The target is a bacterial acyl carrier protein, a small helical protein that carries growing acyl chains during biosynthesis.

Target sequence: MMTAVEDRIYRVVSDIMGVPVGEINDESSPDTIAAWESLSHISLVLGLEAEFGISLDPEDVLEMLSVGLIKTILSEKVAA

Starting binder, 73 residues: KKRKKIIKFYILILIFLIIRYLLKNGNGESDEELLRDLVEADAQISDYLENHDDDDAIEFGVEIAIRIVRRRR

Computed backbone of the complex, before any changes:
Amino acid sequence: MMTAVEDRIYRVVSDIMGVPVGEINDESSPDTIAAWESLSHISLVLGLEAEFGISLDPEDVLEMLSVGLIKTILSEKVAA
Amino acid sequence: KKRKKIIKFYILILIFLIIRYLLKNGNGESDEELLRDLVEADAQISDYLENHDDDDAIEFGVEIAIRIVRRRR
Repeated sequence: MMTAVEDRIYRVVSDIMGVPVGEINDESSPDTIAAWESLSHISLVLGLEAEFGISLDPEDVLEMLSVGLIKTILSEKVAA
Repeated sequence: KKRKKIIKFYILILIFLIIRYLLKNGNGESDEELLRDLVEADAQISDYLENHDDDDAIEFGVEIAIRIVRRRR
């Protein structure tokens, strides 16, 4: 089941990494998506901050190691 | 080598975080300028790792970040 927050995360990841949104799941990571590397990761962080109007702490950024982890972190930030 | 790819990944993220922290409260740089500086930093770190052990890579990354911040003051 996908929330509106999760759907928006998937779209941002899709846009930044250049992969179809249907190929993205909780296991998607720099290890599974070839375009996901250091520069694109930073672009993703900035894109997510802009999408949700938030600022991610250094601890959050360092723990954004997969889409599943990103969903958890952003769900907490957006809900708060 | 996969180890060096991972090291570069985290060092560039560290540089990003340092720059944002030190420039956040002033006439900092736009996201576009930040990404340009990071593309340059990425190239420098890649070159460093081709020629050096990863033991000093974090210090090299920190020096890059500080240089960028001082340039933007």

The site is mostly helical. It offers the target's nonpolar L39, I42, V45, L46, P58, V61 and L62, along with P30, S38, H41 and the acidic D31, E37 and E49. The binder meets it with two helices, the first presenting F9, L12, I13, F16, L17 and R20, and the second D31, L35, L38, V39 and D42.

All structures and outcomes here are computed, not measured, so real binding may differ. Each variant makes replacements in the reference, the best binder so far, and is compared with it.

## Variant 1

Problem: How does the binder fare with K5R+L12V+I45V?

Solution: The modelled interface improves, making this the reference. V12 keeps the target's S38 but gives up L39 and I42, R5 grazes the target's P30 and D31, and V45 has no steady contact. These contacts do not explain the gain.

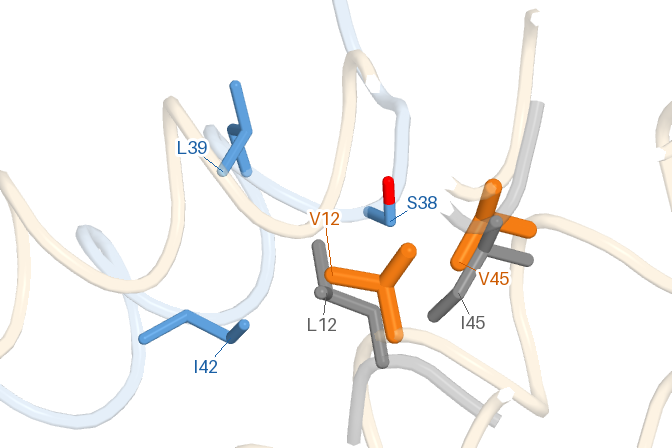
L12V+I45V with the target's S38, L39 and I42; old side chains are gray, new ones orange and target residues blue. Only one of the repeated predictions is pictured each time, with dashes for its possible hydrogen bonds; a bond that most other predictions lack is treated as absent in the text.

## Variant 2

Problem: What follows from G28H+D31N+D42E?

Solution: The modelled interface improves again, and all three are kept. E42 still touches the target's L39, losing a hydrogen bond to S38 but also escaping the like charge of E37, which may help. N31 retains the target's L46, and H28 makes no steady contact. Binder R20 gains a hydrogen bond to the target's L56 backbone.

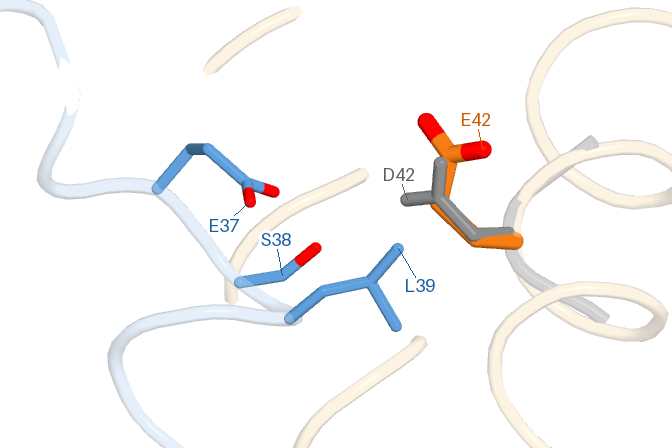
D42E beside the target's E37, S38 and L39.

## Variant 3

Problem: What does I13A+E42R do?

Solution: The modelled interface deteriorates sharply. R42 forms a salt bridge with the target's E37, but the small A13 loses the packing on H41 and only brushes I42 and L62. A new charge pair does not guarantee a better design.

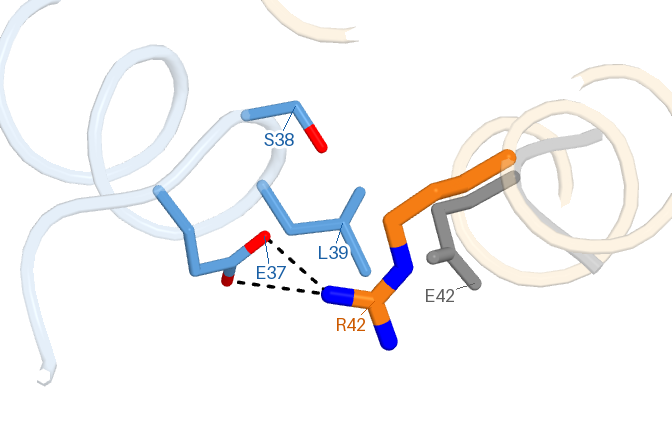
E42R with the target's E37, S38 and L39.

## Variant 4

Problem: Where does F9H+I13L+E42M lead?

Solution: To a severe deterioration, with no reliable modelled pose. Binder F9 had lain against the target's P30, E37, S38 and H41, I13 against H41, and E42 against L39. The smaller, more polar histidine may replace phenylalanine poorly, though the three effects cannot be separated.

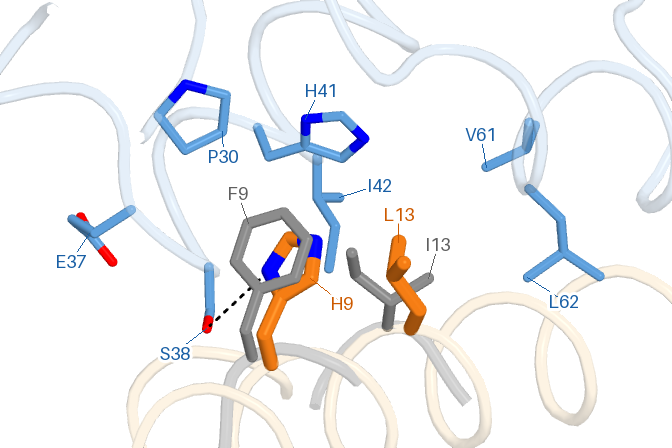
F9H+I13L near the target's P30, E37, S38 and H41.

## Variant 5

Problem: How does Y10F+L17Y+E42D compare?

Solution: The modelled interface deteriorates. F10, like the tyrosine before it, touches the target's L62. Y17 hydrogen-bonds to the target's L56 backbone, which binder R20 releases, and trades L62 for D57. D42 regains the bond to the target's S38 but sits near E37 again, so repulsion may contribute.

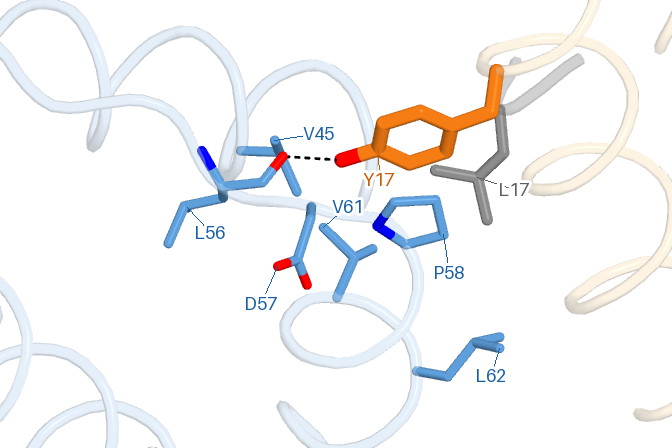
L17Y with the target's L56, D57, P58 and V61.

## Variant 6

Problem: What is the effect of K2N+I13T+N27G?

Solution: The modelled interface holds about level, and the reference stays. T13 exchanges packing on the target's H41 for light contact with H41, I42, V61 and L62, while binder R5 gains a salt bridge to the target's D31. Positions 2 and 27 have no steady contact. Threonine, branched like isoleucine, seems tolerable in this combination.

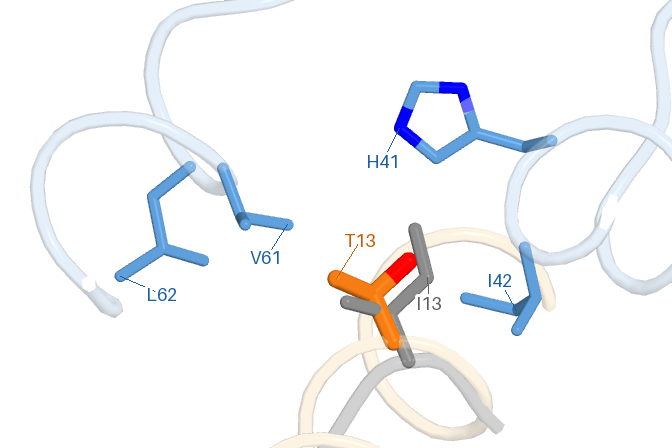
I13T among the target's H41, I42, V61 and L62.

## Variant 7

Problem: What happens with I13V+L17R+L38G?

Solution: The modelled interface deteriorates drastically, leaving no dependable pose. Arginine puts a charge where leucine covered the target's nonpolar P58, V61 and L62. Glycine removes the side chain that met the target's I42 and may loosen the second helix. Either could be costly, and V13 also shortens the residue facing the target's H41.

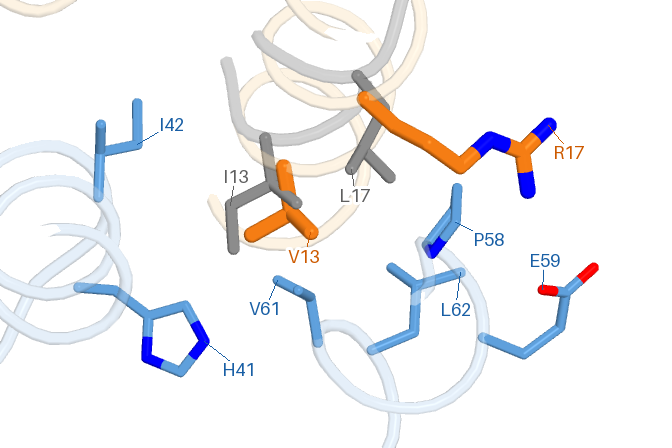
I13V+L17R near the target's H41, P58, V61 and L62.

## Variant 8

Problem: How does the design respond to K24R+D47E?

Solution: The modelled interface improves, and this becomes the reference. Both replacements preserve charge, one in a loop and one in the second helix. Neither position steadily touches the target before or after, so contacts offer no explanation.

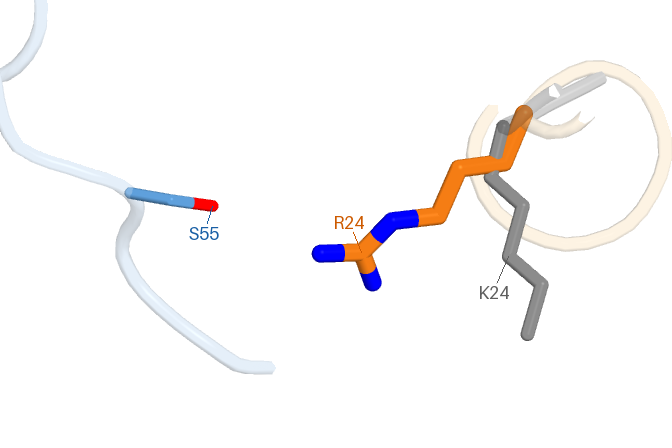
K24R with the target's S55.

## Variant 9

Problem: What comes of K2R+V39A?

Solution: The modelled interface is essentially unchanged, so neither is kept. R2 finds no steady partner, and A39 skims the target's L39 as valine did. Binder R20 loses its bond to the target's L56 backbone at little apparent cost.

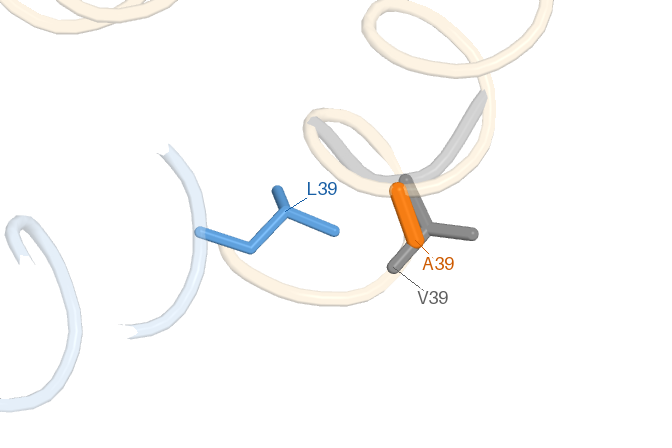
V39A beside the target's L39.

## Variant 10

Problem: How does F9L+Y10Q+L17D turn out?

Solution: A large deterioration of the modelled interface follows. L9 keeps the target's S38 and H41 but loses P30 and E37, Q10 loses L62, and D17 retains only P58. Smaller or more polar side chains probably leave too much nonpolar surface uncovered.

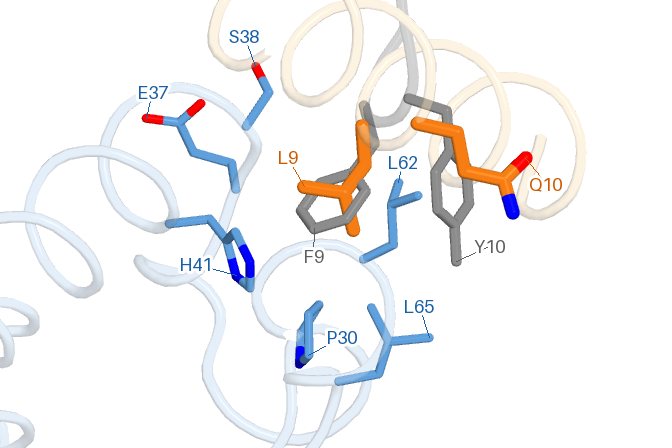
F9L+Y10Q with the target's P30, E37, S38, H41 and L62.

## Variant 11

Problem: What does F16M+N31A+L35I bring?

Solution: The modelled interface deteriorates. Binder F16 spanned the target's I42, V45 and L46, whereas M16 packs only on I42. I35 keeps the target's L46, but A31 hardly reaches it. A flexible methionine may cover this patch less well than a broad ring.

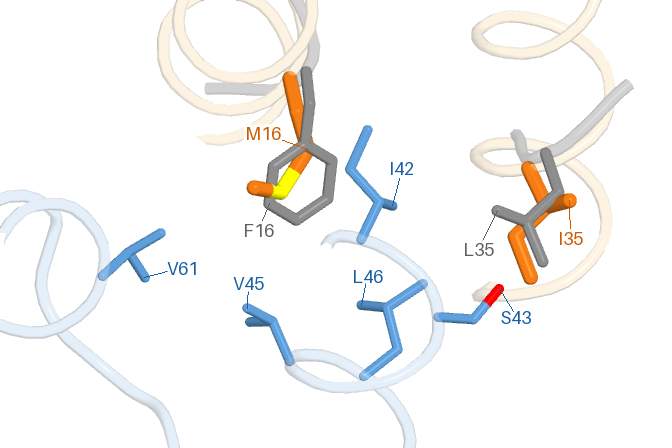
F16M+L35I with the target's I42, V45 and L46.

## Variant 12

Problem: What results from Y10F+L17S+L35F?

Solution: Here the modelled interface deteriorates. F10 keeps the target's L62, but the short, polar S17 holds only P58, and F35 shifts from L46 to L39. New packing by binder F9 and I13, on the target's L65 and L62 respectively, apparently fails to compensate.

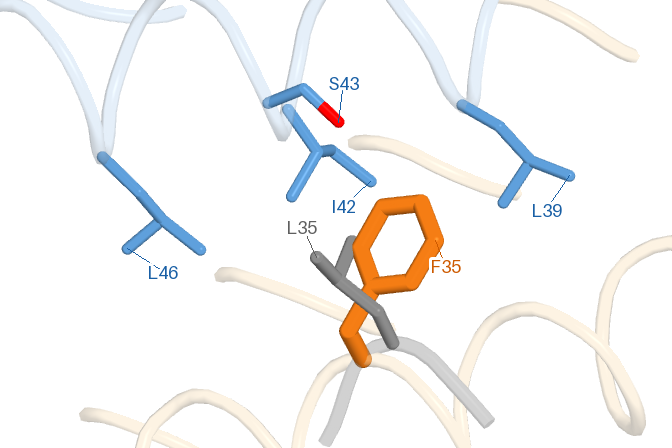
L35F near the target's L39, I42 and L46.

## Variant 13

Problem: How does the binder take F9Y+L17M+V39I?

Solution: The modelled interface deteriorates. Y9 and M17 keep their predecessors' partners, Y9 adds a hydrogen bond to the target's H41, and I39 packs more closely on the target's L39. Apart from binder Y10 leaving the target's L62, the contacts give little reason for the decline.

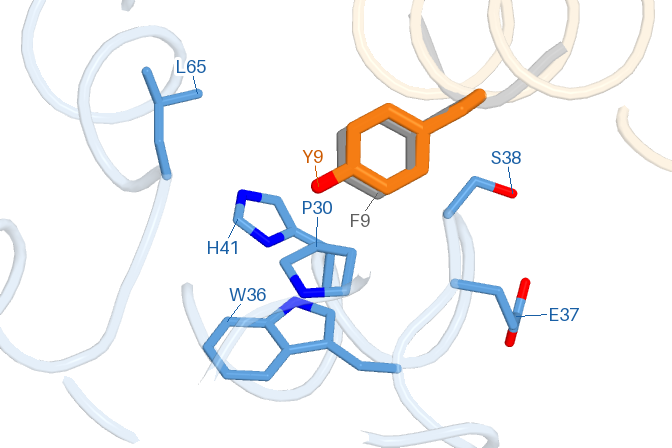
F9Y with the target's P30, E37, S38 and H41.

## Variant 14

Problem: What changes with F16Y+N31S+L35Y?

Solution: The modelled interface deteriorates. Y16 keeps the target's I42 but loses V45 and L46, and both S31 and Y35 lose L46 too. Uncovering that leucine plausibly outweighs a new hydrogen bond from binder R20 to the target's S55.

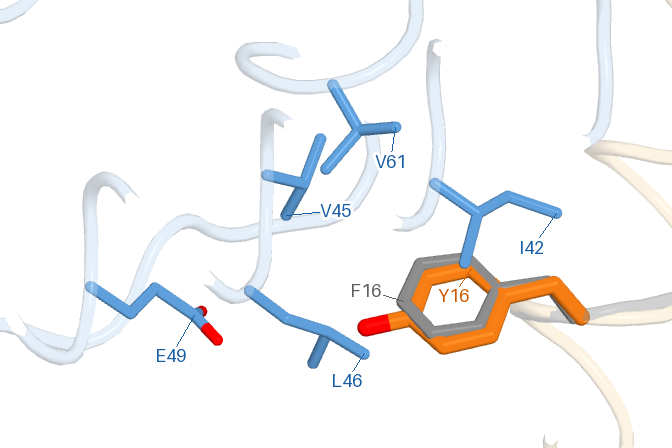
F16Y beside the target's I42, V45 and L46.

## Variant 15

Problem: How does F9Y+I13L+R24E perform?

Solution: The modelled interface deteriorates greatly. Y9 again hydrogen-bonds to the target's H41, while L13 leaves H41 for V61 and L62. Binder Y21 gains the target's L56 and P58 as Y10 loses L62, suggesting a shifted fit. E24 makes no steady contact, though its negative charge may suit this acidic target poorly.

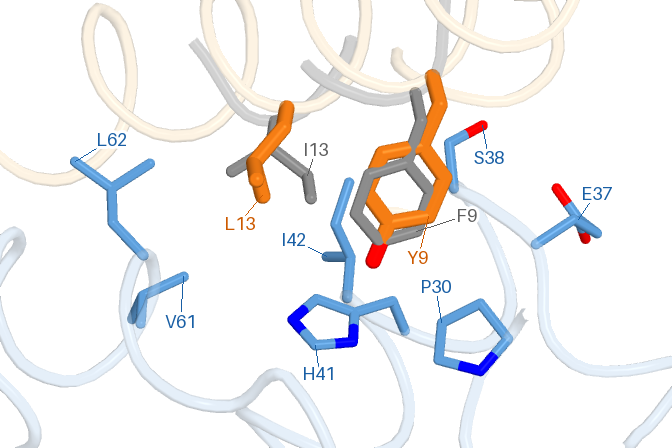
F9Y+I13L with the target's H41, V61 and L62.

## Variant 16

Problem: What is the outcome of K1S+K2R+V39A?

Solution: The modelled interface improves, giving a new reference. R2 now forms a salt bridge with the target's D31, and A39 still grazes L39. Only K1S separates this from variant 9. Since S1 has no steady contact, it may act indirectly, perhaps by helping the first helix start and position R2.

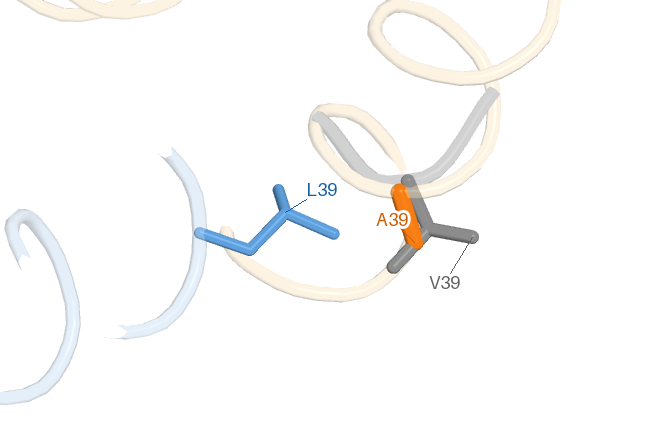
V39A next to the target's L39.

## Variant 17

Problem: What follows R2V+R20S+E42D?

Solution: The modelled interface deteriorates steeply. V2 and S20 give up the salt bridges to the target's D31 and E49, while D42 regains the hydrogen bond to S38. Losing both charge pairs is a likely cause, although neither loss is tested alone.

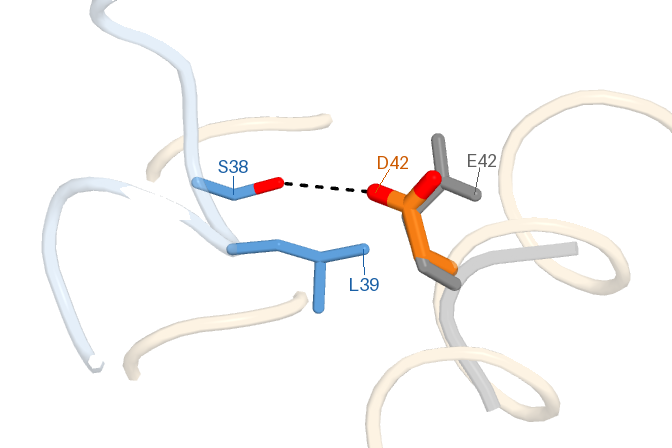
E42D with the target's S38 and L39.

## Variant 18

Problem: Where does K8R+F9I+L35A leave the design?

Solution: With a heavy deterioration of the modelled interface. I9 loses the target's H41, A35 loses L46, and R8 skims S38 as lysine did. Binder F16 and N31 also slip off the target's V45 and L46 respectively. New hydrogen bonds from binder R5 to the target's P30 and W36 backbone seem a poor exchange for that packing.

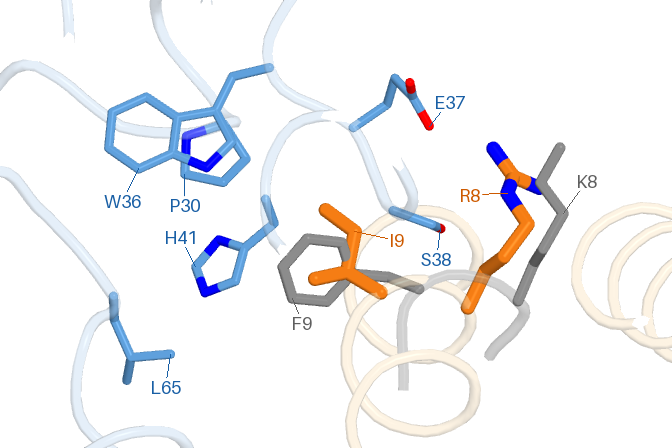
F9I+K8R near the target's P30, S38 and H41.

## What the predictions favor

Variant 16 is the best design, combining the replacements of variants 1, 2, 8 and 16. Its interface is confidently predicted and greatly improved over the start.

Final sequence: SRRKRIIKFYIVILIFLIIRYLLRNGNHESNEELLRDLAEAEAQVSEYLENHDDDDAIEFGVEIAIRIVRRRR

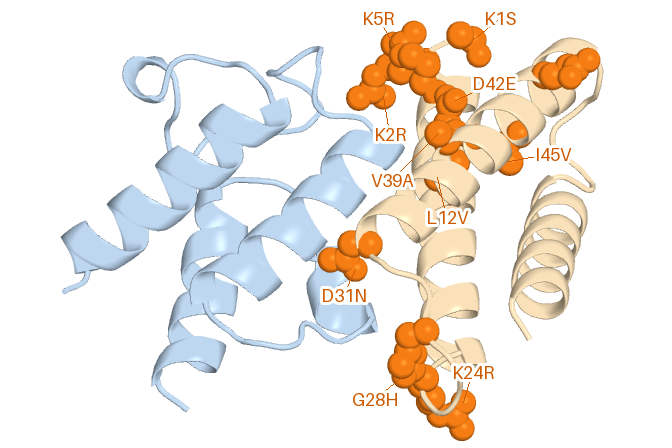
The final complex, with the target pale blue, the binder pale orange and side chains that differ from the start as orange spheres.

Because replacements came in groups, preferences at single positions are inferences. The predictions favor a nonpolar core on the binder's first helix: phenylalanine at 9 against the target's P30, E37, S38 and H41, phenylalanine at 16 over I42, V45 and L46, and leucine at 17 on P58, V61 and L62. Every variant altering one of these fares worse. Binder I13 meets the target's H41, with threonine the only tolerated alternative among those tried, and Y10 covers the target's L62.

On the second helix, they favor N31 and L35 against the target's L46, L38 against its I42, and glutamate at 42 beside its L39. Small side chains suffice at binder positions 12 and 39. At the edges, arginines at 2 and 20 suit the target's acidic D31 and E49.

The changes to avoid are shrinking the core side chains or making them polar, uncovering the target's L46, and removing the flanking arginines. In these models, an added hydrogen bond or salt bridge is no dependable substitute for close nonpolar packing.